Researcher: The target is a DUF2197 domain-containing protein from Eubacteriales.

Target sequence: MKNEAKENIEYKAQIRKVCPMCEREVILRLTNQQTMELEEYQRYGGLIQDRMPSQDRFGREFIKTGYCPECQEMLFHTECEDSVSYIINGVVK

Starting binder sequence: RVLRAYDRDEYYVDGRPMVRAEVRMRRYEDGRTEAEGEAESDSETVAENALNMLIDGILFFFDRQ

Folding the sequences together gives this model.
Amino acid sequence: MKNEAKENIEYKAQIRKVCPMCEREVILRLTNQQTMELEEYQRYGGLIQDRMPSQDRFGREFIKTGYCPECQEMLFHTECEDSVSYIINGVVK
Amino acid sequence: RVLRAYDRDEYYVDGRPMVRAEVRMRRYEDGRTEAEGEAESDSETVAENALNMLIDGILFFFDRQ
């Protein structure tokens, strides 16, 4: 019997990158839906905004370029609304 | 004068590594660009796509320098 509590895991996957601008390690956590969408994008390509409708603009940009939310705000003069999906670590040597 | 950059991409599902990619790139004053990288995944297509995404991201960074 399927347990509904197991289907309530908030995050399923992680993307870990190094931001080319600030050189910090950045982790973007993905929900189950976002994970499925990313795997379709990884497999079939196409336009990321079409493949990952559940991922916001900042996350799609991070996936494509590696720029962390703070660097994106500086470059594009816009504010990230998602402060909970990211883990920002120290500079990678 | 040479531009240099390094990036890596690691993708985990439930804590298990699914994709790993790593690229180091140089752009010389004459415009030549060199890339050294590798990627690993159960799917060759996914690994190749991950490598290309890293390269494209670094090229985007170089273009803004």

Modeller: Every structure and every effect on binding here is a model's prediction, with nothing measured in an assay.

Researcher: What happens with glutamate in place of Val13 and aspartate in place of Thr45 in the binder?

Modeller: That mutant is expected to be a much weaker binder, so the start remains the parent sequence. Val13, on the binder's first strand, rests against target Lys12, while Thr45, on its helix, only grazes target Arg43. The mutant cannot be placed reliably on the target, and either substitution could be responsible.

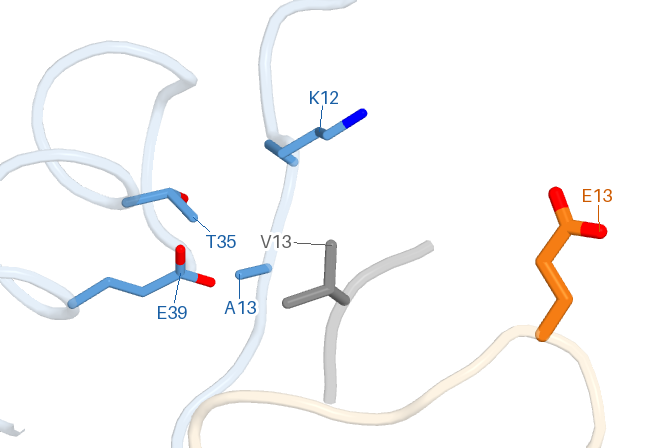
Glutamate in place of Val13, overlaid on the parent's pose, with the old side chain gray, the new one orange and target residues, including Lys12 and Glu39, blue. Here and below, any dashes link polar atoms that lie close in one sampled model; the text goes by what most predictions agree on, which may be fewer bonds.

Researcher: And arginine in place of Glu10, with alanine in place of Gly57?

Modeller: A much weaker binder is expected, and neither is kept. Glu10 pairs its backbone with target Arg16 and forms a salt bridge to it, while Gly57 lies at the edge of target Lys64 and Thr65. Arginine facing arginine may be repulsive, but there is no trustworthy pose, and the alanine could also matter.

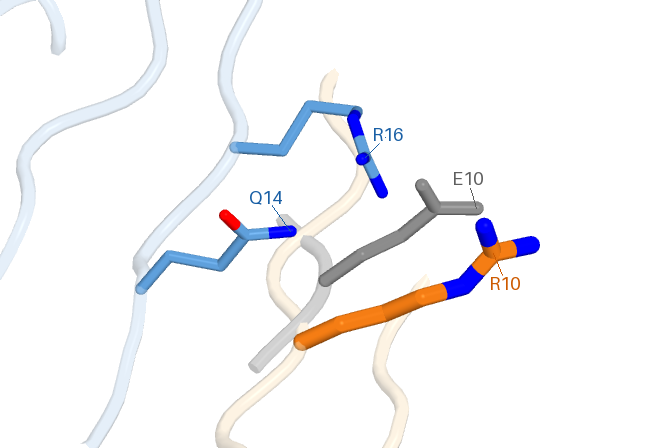
Arginine in place of Glu10, beside target Gln14 and Arg16.

Researcher: What about tyrosine in place of both Asp9 and Phe61?

Modeller: This one is expected to be a stronger binder and becomes the parent sequence. On the strand, Tyr9 gives up aspartate's salt bridge to target Lys17 but still lies against that residue, adding contact with target Ile15 and a hydrogen bond to target Gln42. On the helix, Phe61 sits against target Pro20, Met21 and Tyr67, whereas Tyr61 only brushes the last. The new contacts point to position 9, though the pair leaves the credit unsettled.

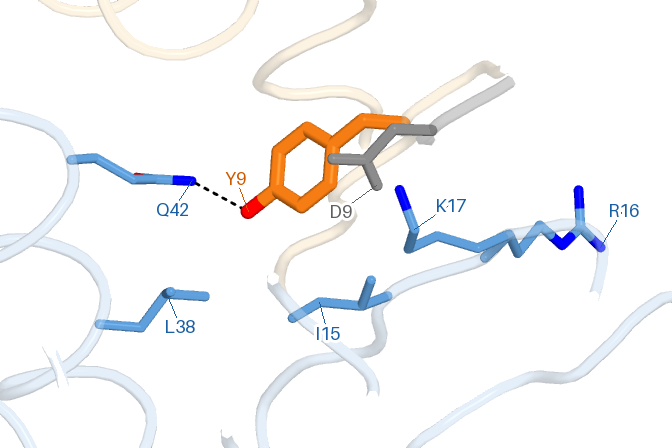
Tyrosine in place of Asp9, near target Ile15, Lys17 and Gln42.

Researcher: How does lysine in place of Tyr12 fare, with tyrosine in place of Leu54?

Modeller: It is expected to be a far weaker binder, so both are dropped. Tyr12 lies across target Gln14 and Arg16 and hydrogen-bonds to the arginine. Lysine retains only the backbone pairing with Gln14, and its positive charge may sit poorly near Arg16. Position 54 skims target Lys17 either way, although its added bulk could contribute.

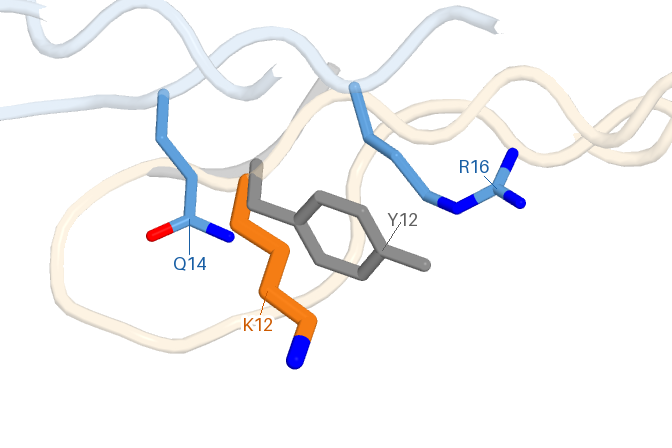
Lysine in place of Tyr12, beside target Gln14 and Arg16.

Researcher: Take lysine in place of Asp7, leucine in place of Val46 and alanine in place of Leu54.

Modeller: The parent sequence stays, as this is expected to be a much weaker binder. In the parent, Asp7 forms a salt bridge with target Lys17, Leu54 lightly touches that lysine, and Val46 leans on target Gln42. Reversing the charge at position 7 is a plausible cause, but no dependable complex emerges to support it.

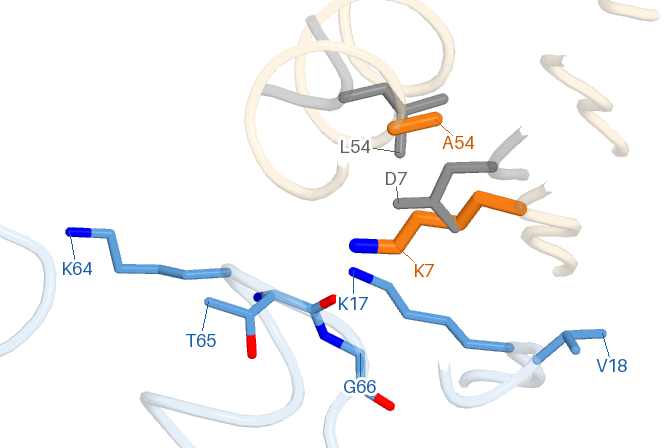
Lysine in place of Asp7 and alanine in place of Leu54, near target Lys17, Val18 and Thr65.

Researcher: What does glutamate in place of Tyr11 do?

Modeller: It is expected to make a far weaker binder and is discarded. The binder's Tyr11 nestles among target Ala13, Leu38, Glu39 and Gln42, hydrogen-bonding to Glu39. The mutant's placement is uncertain, but it probably suffers from losing a ring that spans the target's strand and helix, and perhaps from bringing a negative charge toward Glu39.

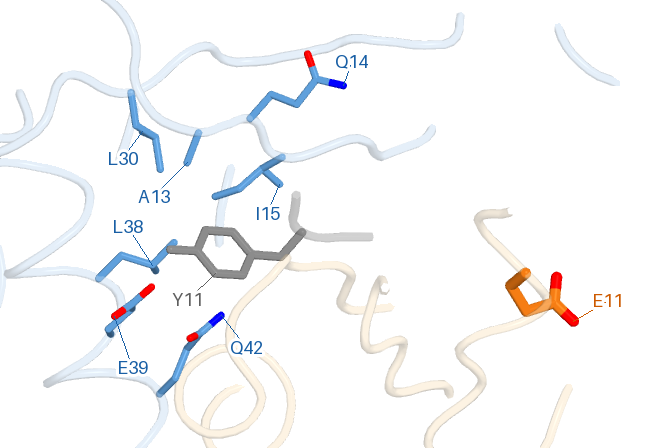
Glutamate in place of Tyr11, overlaid on the parent's pose among target Ala13, Leu38, Glu39 and Gln42.

Researcher: And arginine in place of Asn49?

Modeller: That is expected to be a comparable binder, and the parent sequence keeps asparagine. Both residues hydrogen-bond from the helix to the backbone of target Gln42, which may be why the exchange is tolerated.

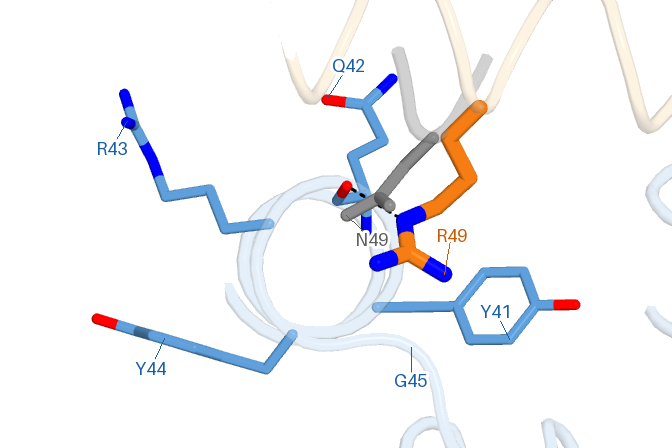
Arginine in place of Asn49, near target Tyr41, Gln42 and Arg43.

Researcher: What about serine in place of Glu10, arginine in place of Val19 and leucine in place of Val46?

Modeller: Together they are expected to give a much weaker binder, and none carries forward. In the parent, Glu10 pairs with the backbone of target Arg16. Val46 presses against target Gln42, which Val19, on the second strand, just reaches. With no reliable pose for the mutant, the contacts cannot explain the loss.

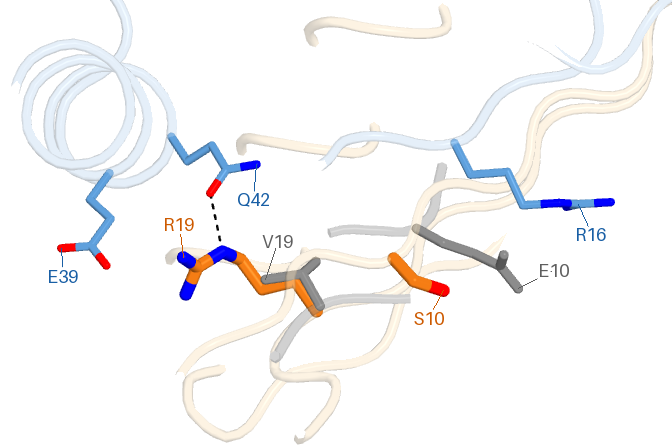
Serine in place of Glu10 and arginine in place of Val19, with target Arg16, Glu39 and Gln42.

Researcher: Suppose aspartate returns in place of Tyr9, with leucine in place of Val19.

Modeller: A binder of about equal strength is expected, so the parent sequence is unchanged. Aspartate trades the hydrogen bond to target Gln42 for a salt bridge to target Lys17, still touching that lysine and target Ile15. Leu19, like valine, hardly meets Gln42. Position 9 seems to accept either chemistry, which cautions against crediting Tyr9 alone for the earlier gain.

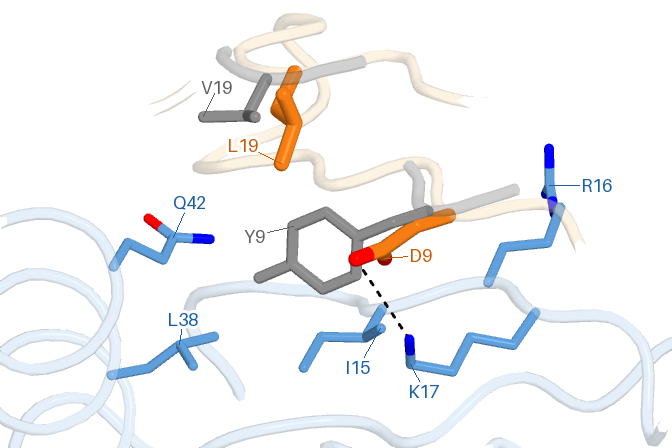
Aspartate in place of Tyr9 and leucine in place of Val19, near target Ile15, Lys17 and Gln42.

Researcher: How about tyrosine in place of Arg8, arginine in place of Tyr9 and glutamate in place of Thr45?

Modeller: This mutant is expected to be a far weaker binder and is set aside. Tyr8 makes fuller contact than arginine with target Arg16, Lys17, Val18 and Glu25, and position 45 stays peripheral. Arg9, however, loses the hydrogen bond to target Gln42 and puts a positive charge beside Lys17, while binder Tyr11 also loses Gln42. Those costs may outweigh the added contacts.

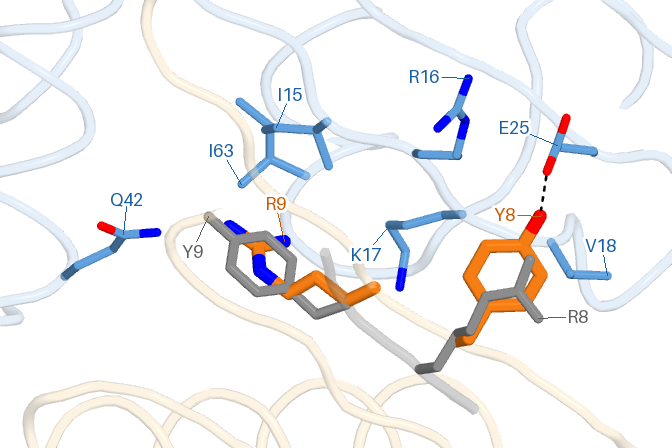
Arginine in place of Tyr9 and tyrosine in place of Arg8, near target Lys17, Val18 and Glu25.

Researcher: What does histidine in place of Val46 do?

Modeller: It is expected to give a weaker binder, so valine stays. Histidine hydrogen-bonds to target Glu39 but gives up valine's fit against target Gln42, and binder Tyr11 loses its contact with Gln42 too. The larger side chain may disturb the packing there.

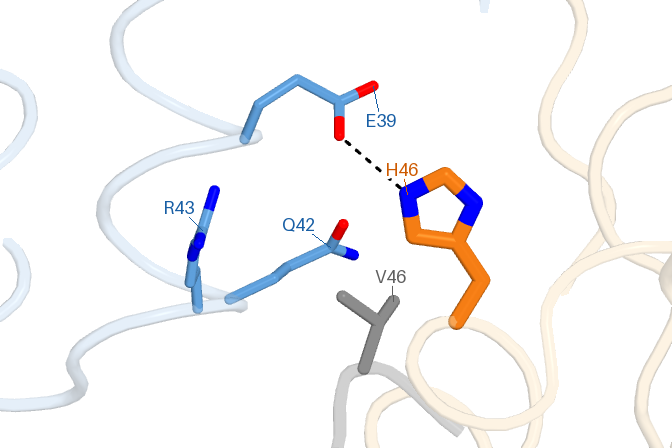
Histidine in place of Val46, beside target Glu39, Gln42 and Arg43.

Researcher: And lysine in place of Tyr12, glutamate in place of Asp14 and phenylalanine in place of Met53?

Modeller: The result is expected to be a much weaker binder and is not retained. Position 12 loses its side-chain contacts with target Gln14 and Arg16, and position 14, in a loop, loses its packing and salt bridge with target Lys12. Phe53 keeps target Ile63 while exchanging target Lys64 for Tyr41 and Gln42. The backbone bonds at 12 and 14 survive, suggesting that strand pairing alone is not enough.

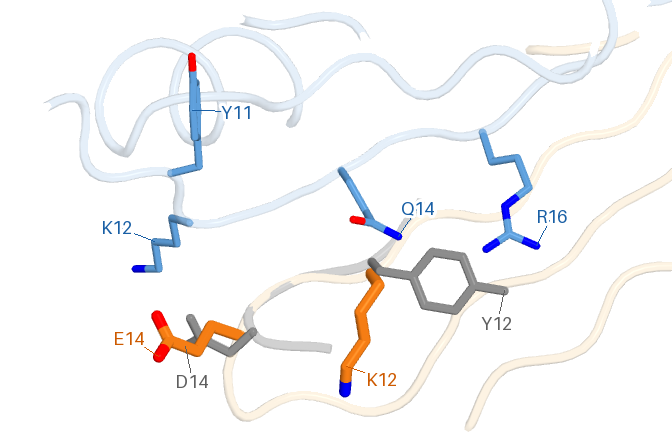
Lysine in place of Tyr12 and glutamate in place of Asp14, near target Lys12, Gln14 and Arg16.

Researcher: What about glutamine in place of Asp7?

Modeller: A much stronger binder is expected, and this becomes the parent sequence. The salt bridge to target Lys17 gives way to hydrogen bonds with the backbone of target Val18 and Thr65. Glutamine's amide can both donate and accept hydrogen bonds, and it plausibly anchors this end of the strand to two separate stretches of the target. Binder Arg8 also settles against Val18.

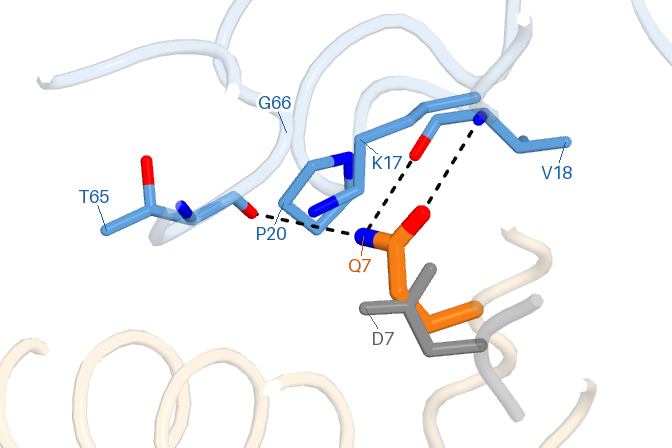
Glutamine in place of Asp7, near target Lys17, Val18 and Thr65.

Researcher: And asparagine in place of Gln7?

Modeller: That is expected to be a weaker binder, so glutamine remains. Asparagine only grazes target Lys17, Val18 and Thr65, without the bonds to their backbone. It carries the same amide on a chain one carbon shorter, so reach appears to matter.

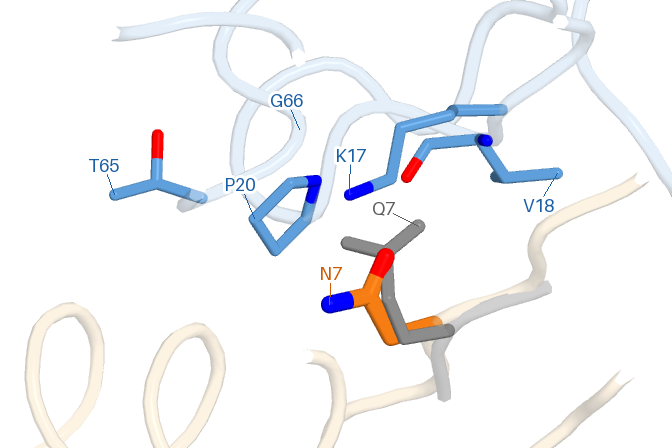
Asparagine in place of Gln7, near target Lys17, Val18 and Thr65.

Researcher: How does glycine in place of Tyr61 fare, with asparagine in place of Arg64?

Modeller: The pair is expected to make a weaker binder, and both are dropped. In the current parent, Tyr61 rests on target Pro20 and Tyr67, and Arg64 on target Leu75. Neither replacement holds a lasting contact. Lost packing is a likely cause, and glycine may also loosen the helix.

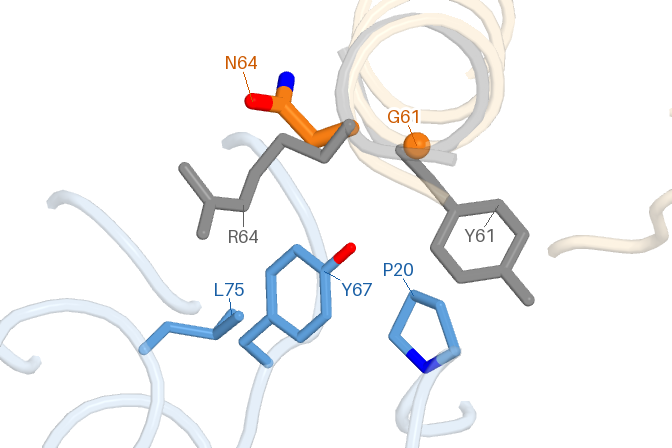
Glycine in place of Tyr61 and asparagine in place of Arg64, with target Pro20, Tyr67 and Leu75.

Researcher: What happens with glycine in place of Tyr11?

Modeller: It is expected to be a far weaker binder, so tyrosine stays. The ring's contacts with target Ala13, Leu38, Glu39 and Gln42 disappear, leaving a faint touch on target Gln14. Since both glycine and glutamate do badly here, the ring itself is probably important.

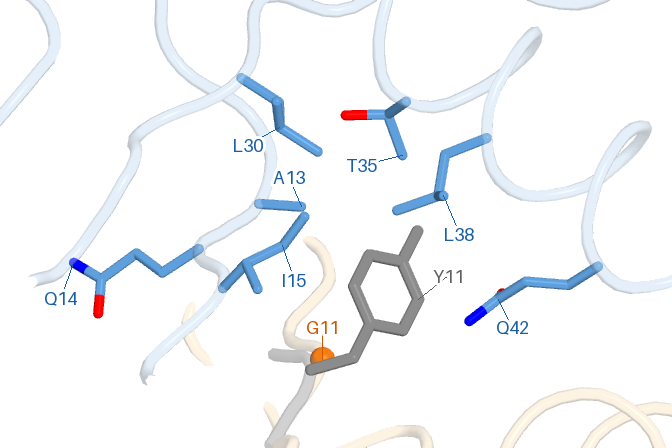
Glycine in place of Tyr11, among target Ala13, Gln14, Leu38 and Gln42.

Researcher: And glutamine in place of Val46?

Modeller: A weaker binder is expected, and the parent sequence stands. Valine now fits against target Gln42 and Arg43, whereas glutamine scarcely meets Gln42. Binder Tyr11 again loses Gln42, and binder Asn49 loses a bond to the backbone of Arg43. As with histidine, a larger residue seems to unsettle its neighbours.

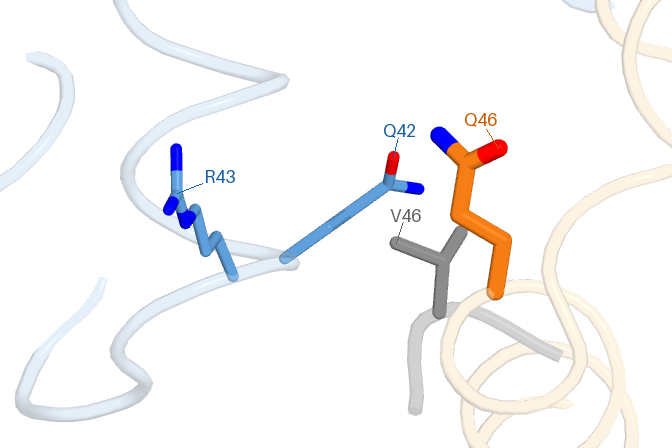
Glutamine in place of Val46, beside target Gln42 and Arg43.

Researcher: Take phenylalanine in place of Tyr12, tyrosine in place of Val46 and isoleucine in place of Phe60.

Modeller: This is expected to be a weaker binder, and none is kept. Phe12 preserves the contacts with target Gln14 and adds target Arg16, while Ile60 keeps target Thr65 but loses target Tyr67. Tyr46 leaves target Gln42 and Arg43 for Glu39, and binder Tyr11 loses target Ala13 and Gln42. That resembles the single substitutions at 46, though the cause is not isolated.

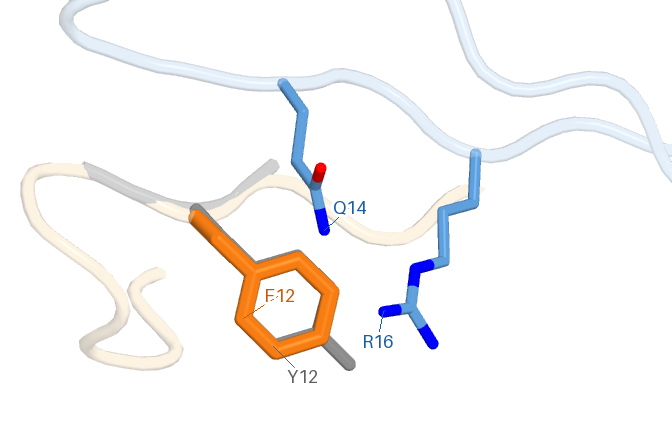
Phenylalanine in place of Tyr12, beside target Gln14 and Arg16.

Researcher: What about glutamate in place of Tyr12, glutamine in place of Phe60 and phenylalanine in place of Tyr61?

Modeller: This mutant is expected to be a stronger binder, and all three carry forward. Glu12 no longer lies against target Gln14 but keeps their backbone pairing and gains a salt bridge to target Arg16. Gln60 gives up most of the contact with target Thr65 and Tyr67, while Phe61 sits on target Pro20 and Tyr67 as tyrosine does. The salt bridge is a reasonable explanation, consistent with the poor showing of lysine at 12, but the other substitutions may contribute.

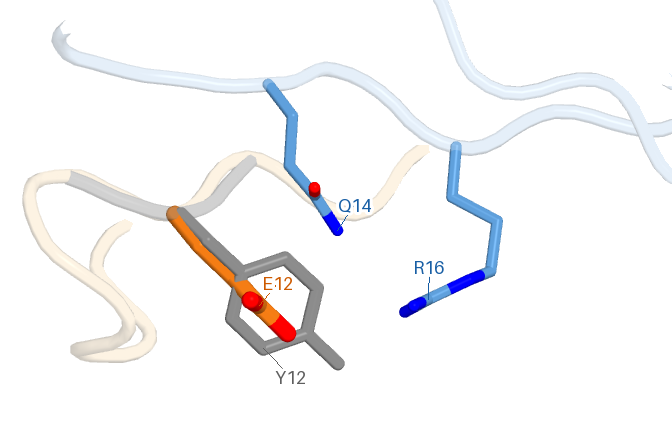
Glutamate in place of Tyr12, beside target Gln14 and Arg16.

Researcher: Which design is best overall?

Modeller: That last mutant, which is expected to be a much stronger binder than the start and has a confidently predicted interface. It differs from the start by Gln7, Tyr9, Glu12 and Gln60.

Final sequence: RVLRAYQRYEYEVDGRPMVRAEVRMRRYEDGRTEAEGEAESDSETVAENALNMLIDGILQFFDRQ

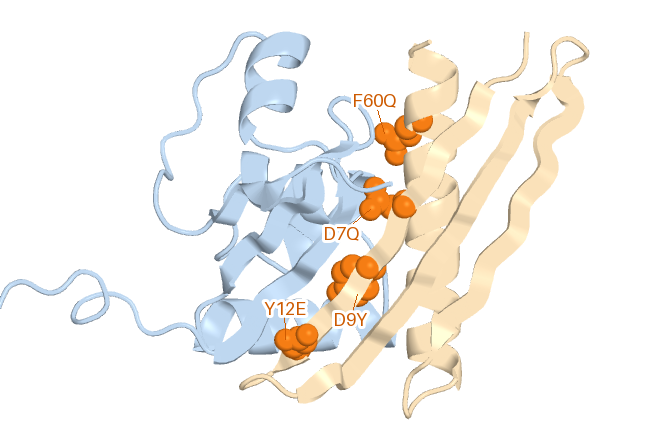
The whole final complex, with the target pale blue, the binder pale orange and the side chains that differ from the start as orange spheres.

Researcher: What does this target want from a binder?

Modeller: The predictions favor a strand that pairs with the backbone of target Lys12, Gln14 and Arg16. Its clearest preferences are tyrosine at binder position 11, lying between the target's strand and helix, and glutamine at 7, long enough to reach the backbone of target Val18 and Thr65. Acidic residues at 10, 12 and 14 complement target Arg16 and Lys12, though that evidence comes from combined substitutions. Position 9 appears to take tyrosine or aspartate.

On the binder's helix, they favor compact valine at 46 against target Gln42 and Arg43, a hydrogen-bonding residue at 49, and probably an aromatic ring at 61 against target Pro20 and Tyr67, with Met53 and Arg64 supplying further packing. They argue against removing the ring at 11, shortening the amide at 7 or enlarging 46. Positive charge at 7, 9, 10 or 12 also looks best avoided: it faces a basic stretch of the target, and every mutant carrying it, always alongside other substitutions, is expected to be a much weaker binder.